# Mutating a minibinder against UPF0225 protein KDF56_19580

The binder covers a stretch of β-sheet on the bacterial UPF0225 protein KDF56_19580, along with neighbouring arginine-rich loops and parts of nearby helices. On the sheet, an alanine and a glycine lie close to an exposed phenylalanine and several charged side chains.

Target sequence: MNDSETERPQRRDERPCPCGSGRSYGTCCMPFHHGKAKAPTAEALMRSRYSAYYFRNSDYLVETKHPDHREPGLRKGLEKTIHQVNWAGLEILSISKGGHDDKTGKVEFIARYFAQGEPQEHHEISRFRRFKGEWKYVDDRG

Starting 72-residue binder: GKELYAQFFPTEAGELMLRVIEVPEDANGNPDPDKPLPTIDIPVRSREEAERLAERLYREFGVKPFKRRRRQ

Predicted starting complex, target first:
Amino acid sequence: MNDSETERPQRRDERPCPCGSGRSYGTCCMPFHHGKAKAPTAEALMRSRYSAYYFRNSDYLVETKHPDHREPGLRKGLEKTIHQVNWAGLEILSISKGGHDDKTGKVEFIARYFAQGEPQEHHEISRFRRFKGEWKYVDDRG
Amino acid sequence: GKELYAQFFPTEAGELMLRVIEVPEDANGNPDPDKPLPTIDIPVRSREEAERLAERLYREFGVKPFKRRRRQ
């Protein structure tokens, strides 16, 4: 009796996008991460940045941070901490502007995660602005 | 032992779910994004329904909520 058991991980592009859009990663955030498209709205950028945290894509997080708001050591700080969190979900609470024709926007959300086995919530109202036509993350308004 | 956690989980398409997440007891290592935590999504009609269901799951089965931080 031959028992050959090989279980392969599902490909990332086939899995549900971590951002909670209901689409696969390959049709949701992956094109943004791979430079095939730019996020068309502040919400799309927010979701793509969440998925970048999930997949440890520090380059995308640096690139999509508004250049005038990048603190010194941004990349090094991200790389130090990005591996320490197990992201569990994203809940968008509200959106103010940030549409296709807007130049600014705000997205209020809760990101849920486990750190050191403890469940945590991060509540943020993120500000976004276009820079040379592309949406960029500015800061947590608080 | 595994721990179960519940969160309100609305999709971008407007589907409303209560997401139940299974976390291994020993989750002390670096998370692996290619091994996602097992989940079950339970449809609900509103956030309020999700909250009532979550309270029931907590009382009856020990399914825990995420801790919400208030600004101080």

The binder lays its first strand across this surface, and a long loop reaches toward the target's Arg12, Arg15 and Tyr54. All structures and outcomes here come from computation, not from experiment.

## 1. Valine 23 to leucine, threonine 39 to serine, glutamate 51 to aspartate

Binder Val23, in the long loop, touches target Phe114, while Thr39 in the third strand and Glu51 in the helix make no lasting contact. The predicted binding call is a large gain, and all three mutations are carried forward.

Leu23 keeps Phe114 and reaches target Gly117. Binder Arg19 gains a hydrogen bond to the target's Ala88 backbone, while binder Pro31 loses its bond to target Arg56. Leucine's longer reach is a plausible explanation, but no mutation is tested alone.

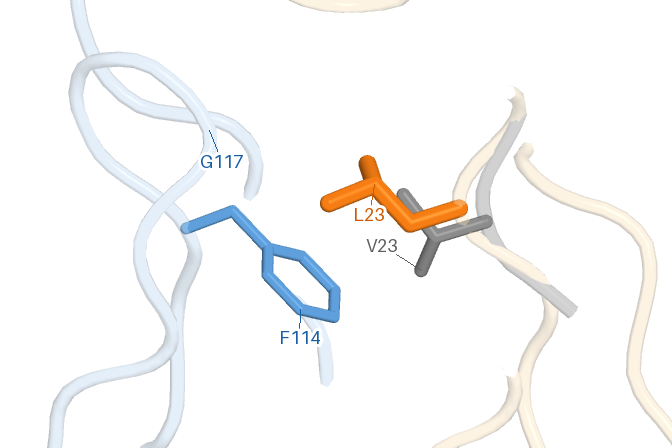
Valine 23 to leucine, with the old side chain gray, the new one orange, and target Phe114 and Gly117 blue. Each close-up shows one of several predicted models, with close polar atoms joined by dashes; the description keeps to bonds found in a majority of the models.

## 2. Lysine 64 to arginine

Binder Lys64 sits in a loop with no steady partner on the target. The mutant is predicted to bind about as avidly as the best design so far, so lysine stays. Arginine keeps the charge and finds no partner either.

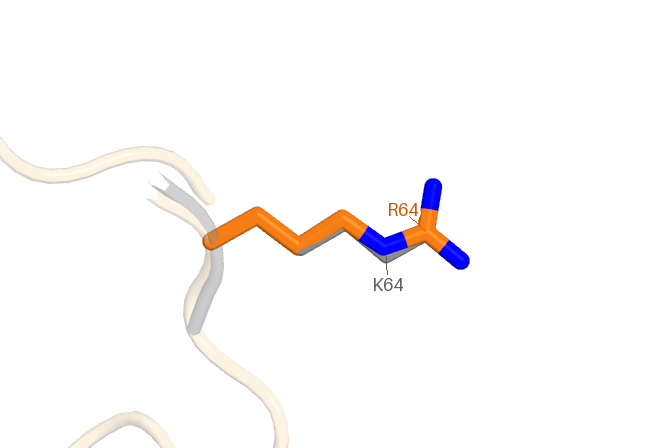
Lysine 64 to arginine, with no target residue near enough to draw.

## 3. Glutamine 7 to aspartate

Gln7, on the binder's first strand, hydrogen-bonds to the target's Ala88 backbone and lies against its Arg112. The computed effect on affinity is strongly detrimental, and the mutation is dropped.

Asp7 forms a salt bridge with Arg112, but both position 7 and binder Arg19 lose their bonds to Ala88. The bridge probably cannot repay the cost of putting a carboxylate, which donates no hydrogen bonds, against this part of the sheet.

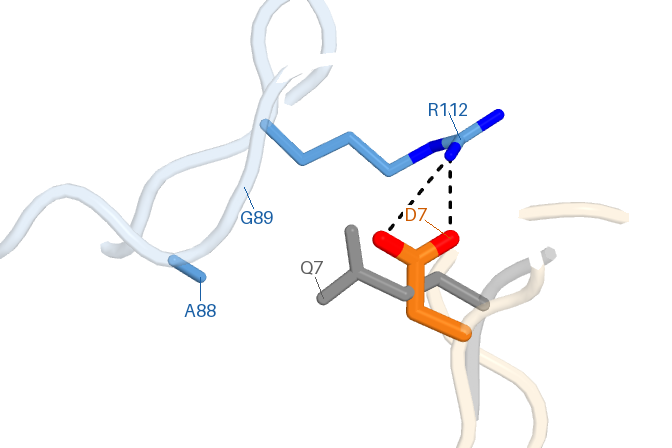
Glutamine 7 to aspartate, beside target Ala88, Gly89 and Arg112.

## 4. Aspartate 32 to glutamate

Asp32, in the binder's long loop, only grazes target Arg56. The prediction flags a possible large loss of affinity, so aspartate stays.

Glu32 has no steady target contact, binder Pro33 leaves target Tyr54, and binder Phe66 leaves target Glu121. The shorter aspartate may help shape the loop, though the contacts hardly explain so large an effect.

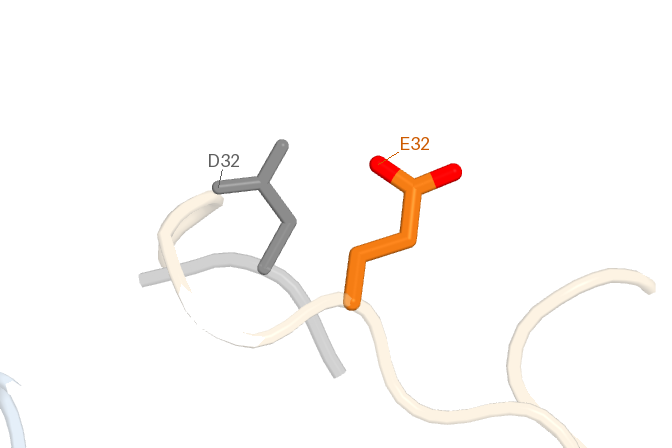
Aspartate 32 to glutamate, with no target residue within drawing range.

## 5. Lysine 67 to proline

Consider binder Lys67, a loop residue whose backbone hydrogen-bonds to that of target Glu121. Proline here tends to improve predicted binding, and the mutant becomes the best design so far.

Pro67 gives up that bond and rests against target Pro119, while binder Pro31 regains its bond to target Arg56. Nonpolar ring contact and a stiffer loop may outweigh the lost hydrogen bond.

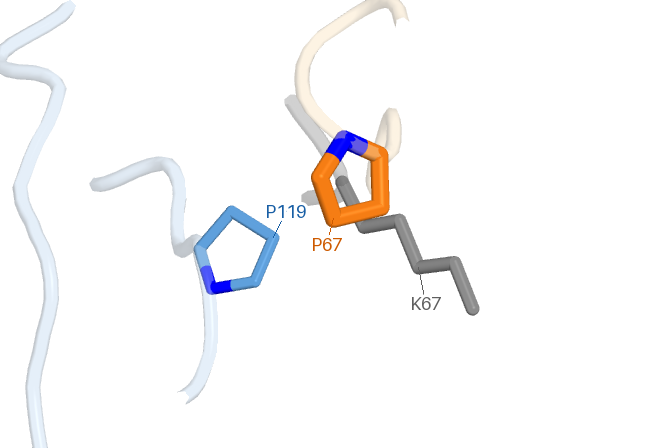
Lysine 67 to proline, next to target Pro119.

## 6. Glutamate 12 to alanine

Binder Glu12, in the loop after the first strand, bonds backbone to backbone with target Gly20. It touches the target's Ser21 and Arg47, forms a salt bridge with Arg23 and sits near the like-charged Glu43. For alanine, the model expects binding to hold, and glutamate is retained.

Ala12 keeps only the backbone bond and the Ser21 contact. Losing the salt bridge may be offset by relief from Glu43's repulsion.

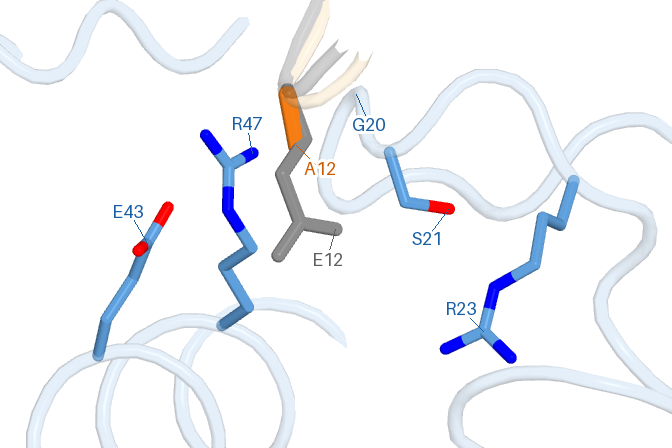
Glutamate 12 to alanine, among target Gly20, Ser21, Arg23, Glu43 and Arg47.

## 7. Tyrosine 5 to glutamate, glutamate 12 to tyrosine, proline 31 to phenylalanine

Binder Tyr5, on the first strand, covers target Phe114 and Pro119, and Glu12 pairs with target Arg23. In the long loop, Pro31 touches target Asn86 and bonds through its backbone to target Arg56. The computed call is a large loss of binding, and none of the mutations is kept.

The mutant cannot be placed reliably on the target. Putting a charge on the nonpolar Phe114 patch could be costly, but this mutant cannot apportion the blame.

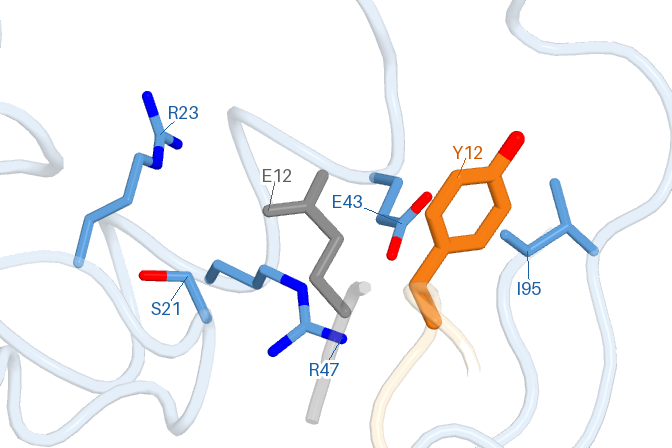
Glutamate 12 to tyrosine, with the mutant laid onto the earlier design's pose near target Ser21, Arg23, Glu43, Arg47 and Ile95.

## 8. Leucine 23 to phenylalanine

Binder Leu23 lies against target Phe114 and Gly117. By prediction, the mutant should bind less avidly than the best design so far, so leucine stays.

Phe23 touches the same residues, and new hydrogen bonds even appear near the binder's C-terminus, so the contacts do not explain the loss. Perhaps a rigid ring fits here less comfortably than a branched aliphatic chain.

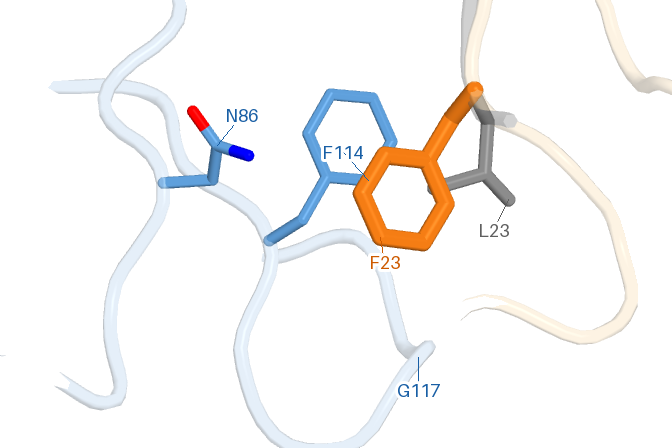
Leucine 23 to phenylalanine, with target Asn86, Phe114 and Gly117.

## 9. Glutamate 12 to tyrosine

Binder Glu12, the partner of target Arg23, now changes to tyrosine on its own. The expected effect on affinity is severely detrimental, and the mutant is set aside.

Tyr12 keeps the backbone bond to target Gly20 and presses against the target's Ser21, Glu43 and Arg47. The salt bridge is gone, but alanine loses it without penalty, so the ring's bulk in this charged corner is the likelier problem.

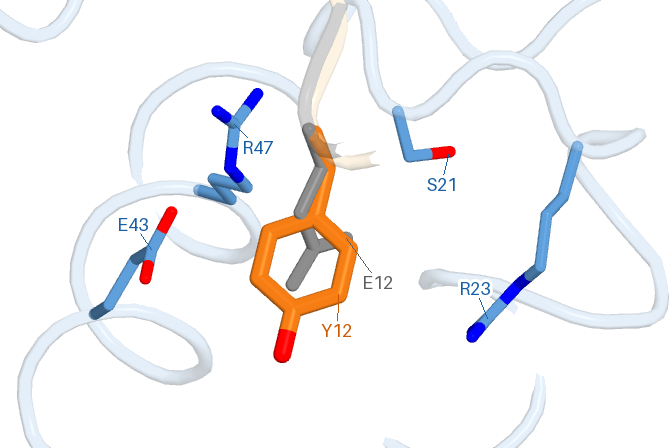
Glutamate 12 to tyrosine, facing target Ser21, Arg23, Glu43 and Arg47.

## 10. Glutamine 7 to glutamate

Binder Gln7 bonds to the target's Ala88 backbone and touches its Arg112. Glutamate has nearly the same shape but carries a charge. It is flagged for a possible large loss of predicted affinity and is not adopted.

No trustworthy pose emerges. Since aspartate also fares badly, the trouble seems to be the carboxylate rather than side-chain length.

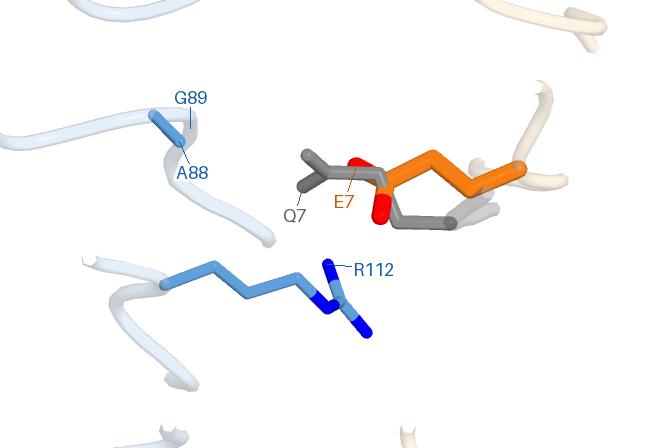
Glutamine 7 to glutamate, near target Ala88, Gly89 and Arg112.

## 11. Glutamine 7 to phenylalanine

Now consider replacing the same glutamine, with its bond to target Ala88, by an aromatic ring. This tends to improve modelled binding, and Phe7 is carried forward.

The ring spreads over the target's Ala88, Gly89 and Arg112, so the glutamine's hydrogen bond is dispensable. The small alanine and glycine probably leave a flat floor for the ring, with arginine's long side chain alongside.

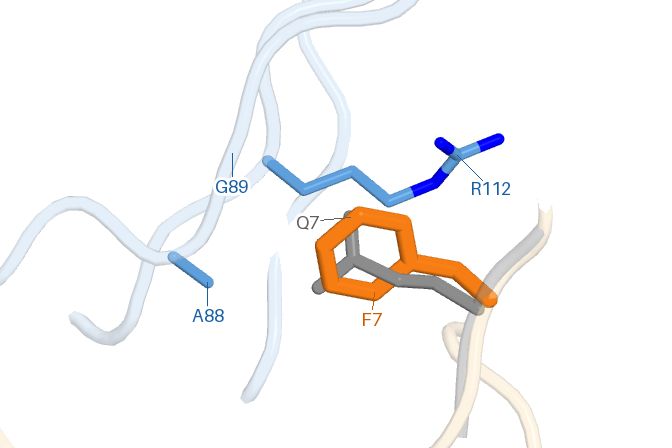
Glutamine 7 to phenylalanine, with target Ala88, Gly89 and Arg112.

## 12. Glutamine 72 to leucine

Gln72, the binder's last residue, has no persistent contact with the target. The model expects binding to hold, and glutamine remains. Leu72 does not engage the target either, which presumably accounts for the indifference.

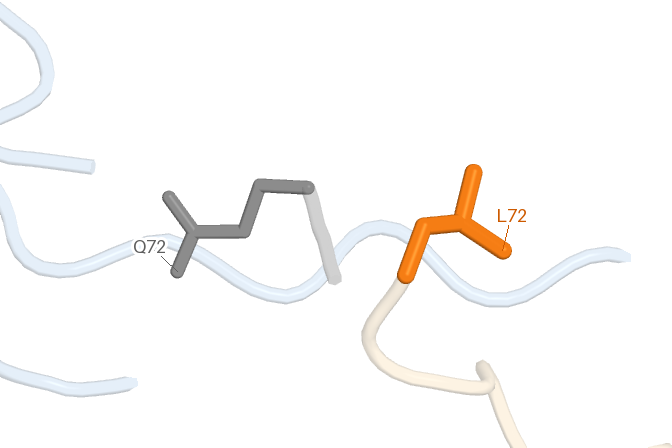
Glutamine 72 to leucine, with the old binder laid onto the new pose and no target residue close enough to show.

## 13. Phenylalanine 7 to histidine

Binder Phe7 covers target Ala88, Gly89 and Arg112. The predicted binding call for histidine is essentially no change, so phenylalanine stays.

His7 keeps Ala88 and Arg112 but not Gly89. A flat, largely uncharged ring seems to matter more here than strong hydrophobicity.

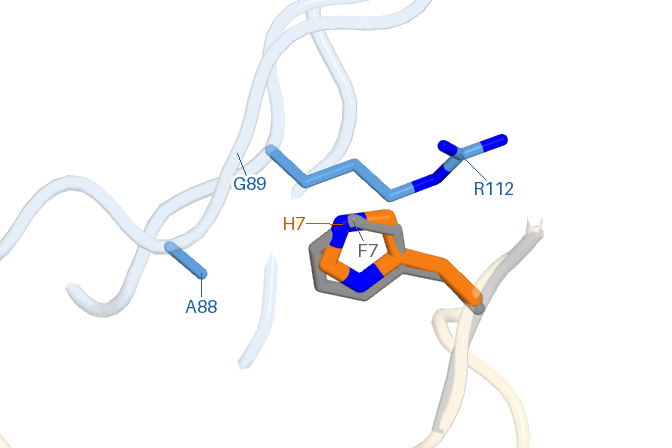
Phenylalanine 7 to histidine, beside target Ala88, Gly89 and Arg112.

## 14. Alanine 27 to tyrosine

Ala27, in the binder's long loop, touches target Gln116. The mutant is expected to bind about as avidly as the best design so far, and alanine is kept.

Tyr27 also reaches target Gly117, but probably remains too exposed for the extra contact to count.

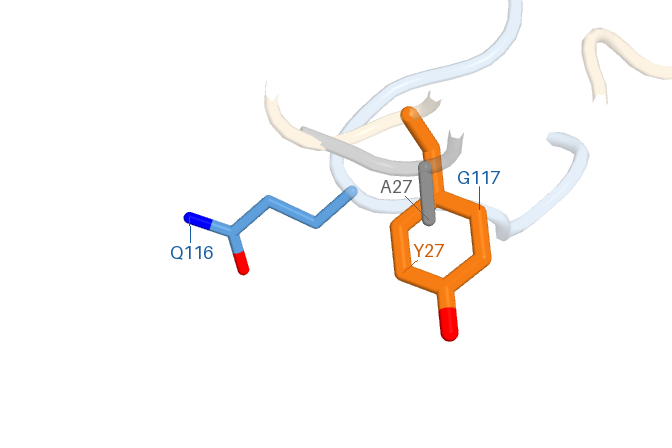
Alanine 27 to tyrosine, next to target Gln116 and Gly117.

## 15. Aspartate 34 to glutamate

Further along that loop, Asp34 forms salt bridges with target Arg12 and Arg15. No appreciable effect on affinity is expected, and aspartate remains.

Glu34 preserves the bridges, and the flexible arginines presumably absorb its extra length. The same substitution is costly at binder position 32, so whether a mutation is conservative depends on its setting.

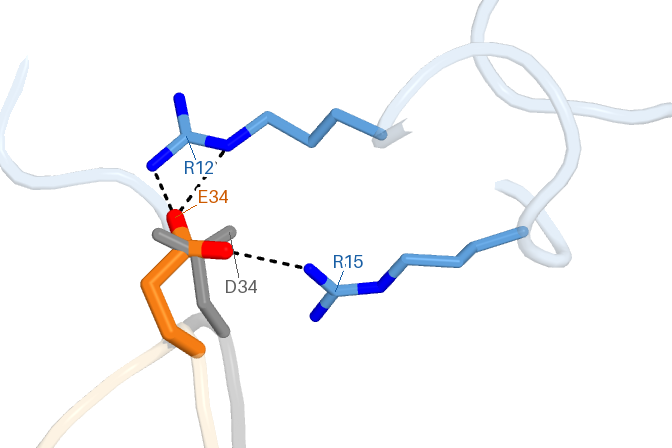
Aspartate 34 to glutamate, with target Arg12 and Arg15.

## 16. Tyrosine 5 to tryptophan, phenylalanine 7 to aspartate, proline 24 to lysine

Binder Tyr5 meets target Phe114 and Pro119, Phe7 covers the target's Ala88 patch, and loop residue Pro24 touches target Asn86 and Phe114. The prediction flags a possible large affinity loss, and all three mutations are discarded.

The pose is too uncertain to read. Asp7 is a suspect, given the earlier acids at this position, but the other mutations may contribute.

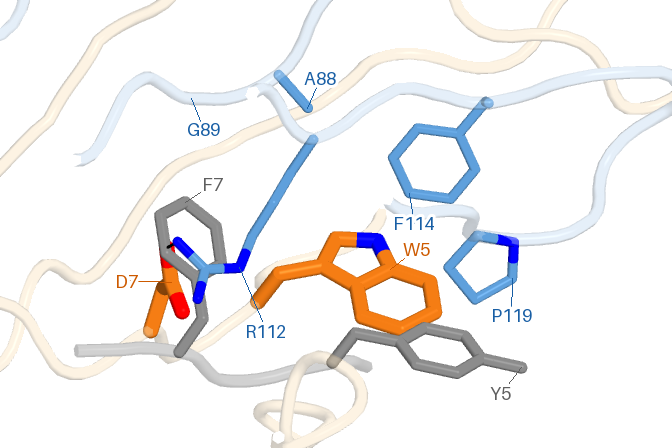
Phenylalanine 7 to aspartate and tyrosine 5 to tryptophan, with target Ala88, Gly89, Arg112, Phe114 and Pro119.

## 17. Phenylalanine 9 to methionine, proline 33 to lysine, proline 36 to aspartate

Binder Phe9, on the first strand, touches target Gly20 and Glu91. In the long loop, Pro33 rests on target Tyr54 and Phe55 and bonds through its backbone to target Arg15, which Pro36 also touches. Considered together, the mutations tend to worsen predicted binding greatly, and none is kept.

Met9 only brushes target Gly89 and Leu90, and Lys33 shifts to target His83. Asp36 bonds to Tyr54 and pairs with Arg15, but binder Asp34 loses its own bridge to that arginine. Removing two prolines may loosen the loop, though this cannot be separated from the loss of Phe9.

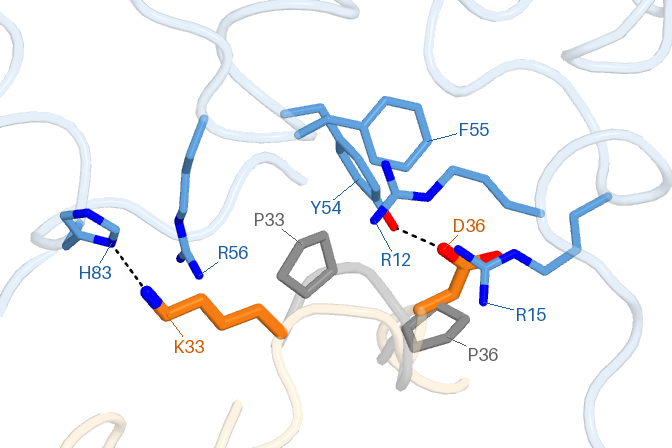
Proline 33 to lysine and proline 36 to aspartate, with target Arg12, Arg15, Tyr54, Phe55, Arg56 and His83.

## What this target wants from a binder

The best design overall is mutant 11, which carries Phe7, Leu23, Ser39, Asp51 and Pro67. It is predicted to bind far better than the start, with a confidently modelled interface.

Final sequence: GKELYAFFFPTEAGELMLRVIELPEDANGNPDPDKPLPSIDIPVRSREEADRLAERLYREFGVKPFPRRRRQ

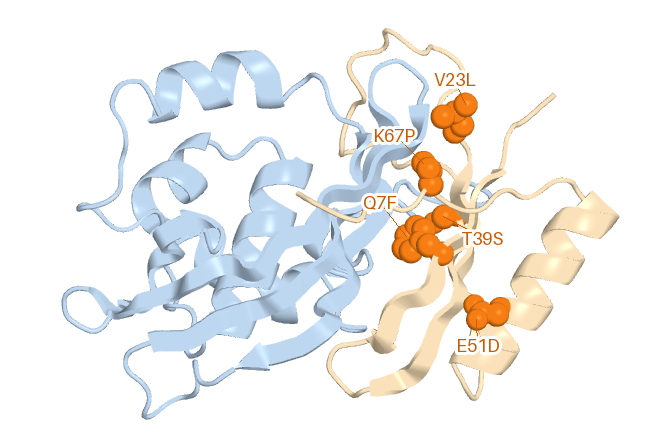
The final complex, with the target pale blue, the binder pale orange, and side chains that differ from the start as orange spheres.

The predictions favor uncharged cover for the target's sheet. Binder position 7 does best with a ring, phenylalanine or histidine, against target Ala88 and Arg112. The patch around target Phe114 and Pro119 is covered by the binder's Tyr5, Ile21, Leu23, Pro24, Leu37, Phe66 and Pro67. Within that group, leucine is preferred to phenylalanine at 23, and proline to lysine at 67.

At the polar margins, binder position 34 accepts either acid opposite target Arg12 and Arg15, and position 12 accepts glutamate or alanine. The substitutions tried at 27, 64 and 72 bring no predicted benefit.

The predictions argue against an acid at binder position 7, despite the nearby arginine, and against tyrosine at 12 or glutamate at 32. They also favor keeping Tyr5, Phe9 and the long loop's prolines, although that evidence comes only from mutants with several changes.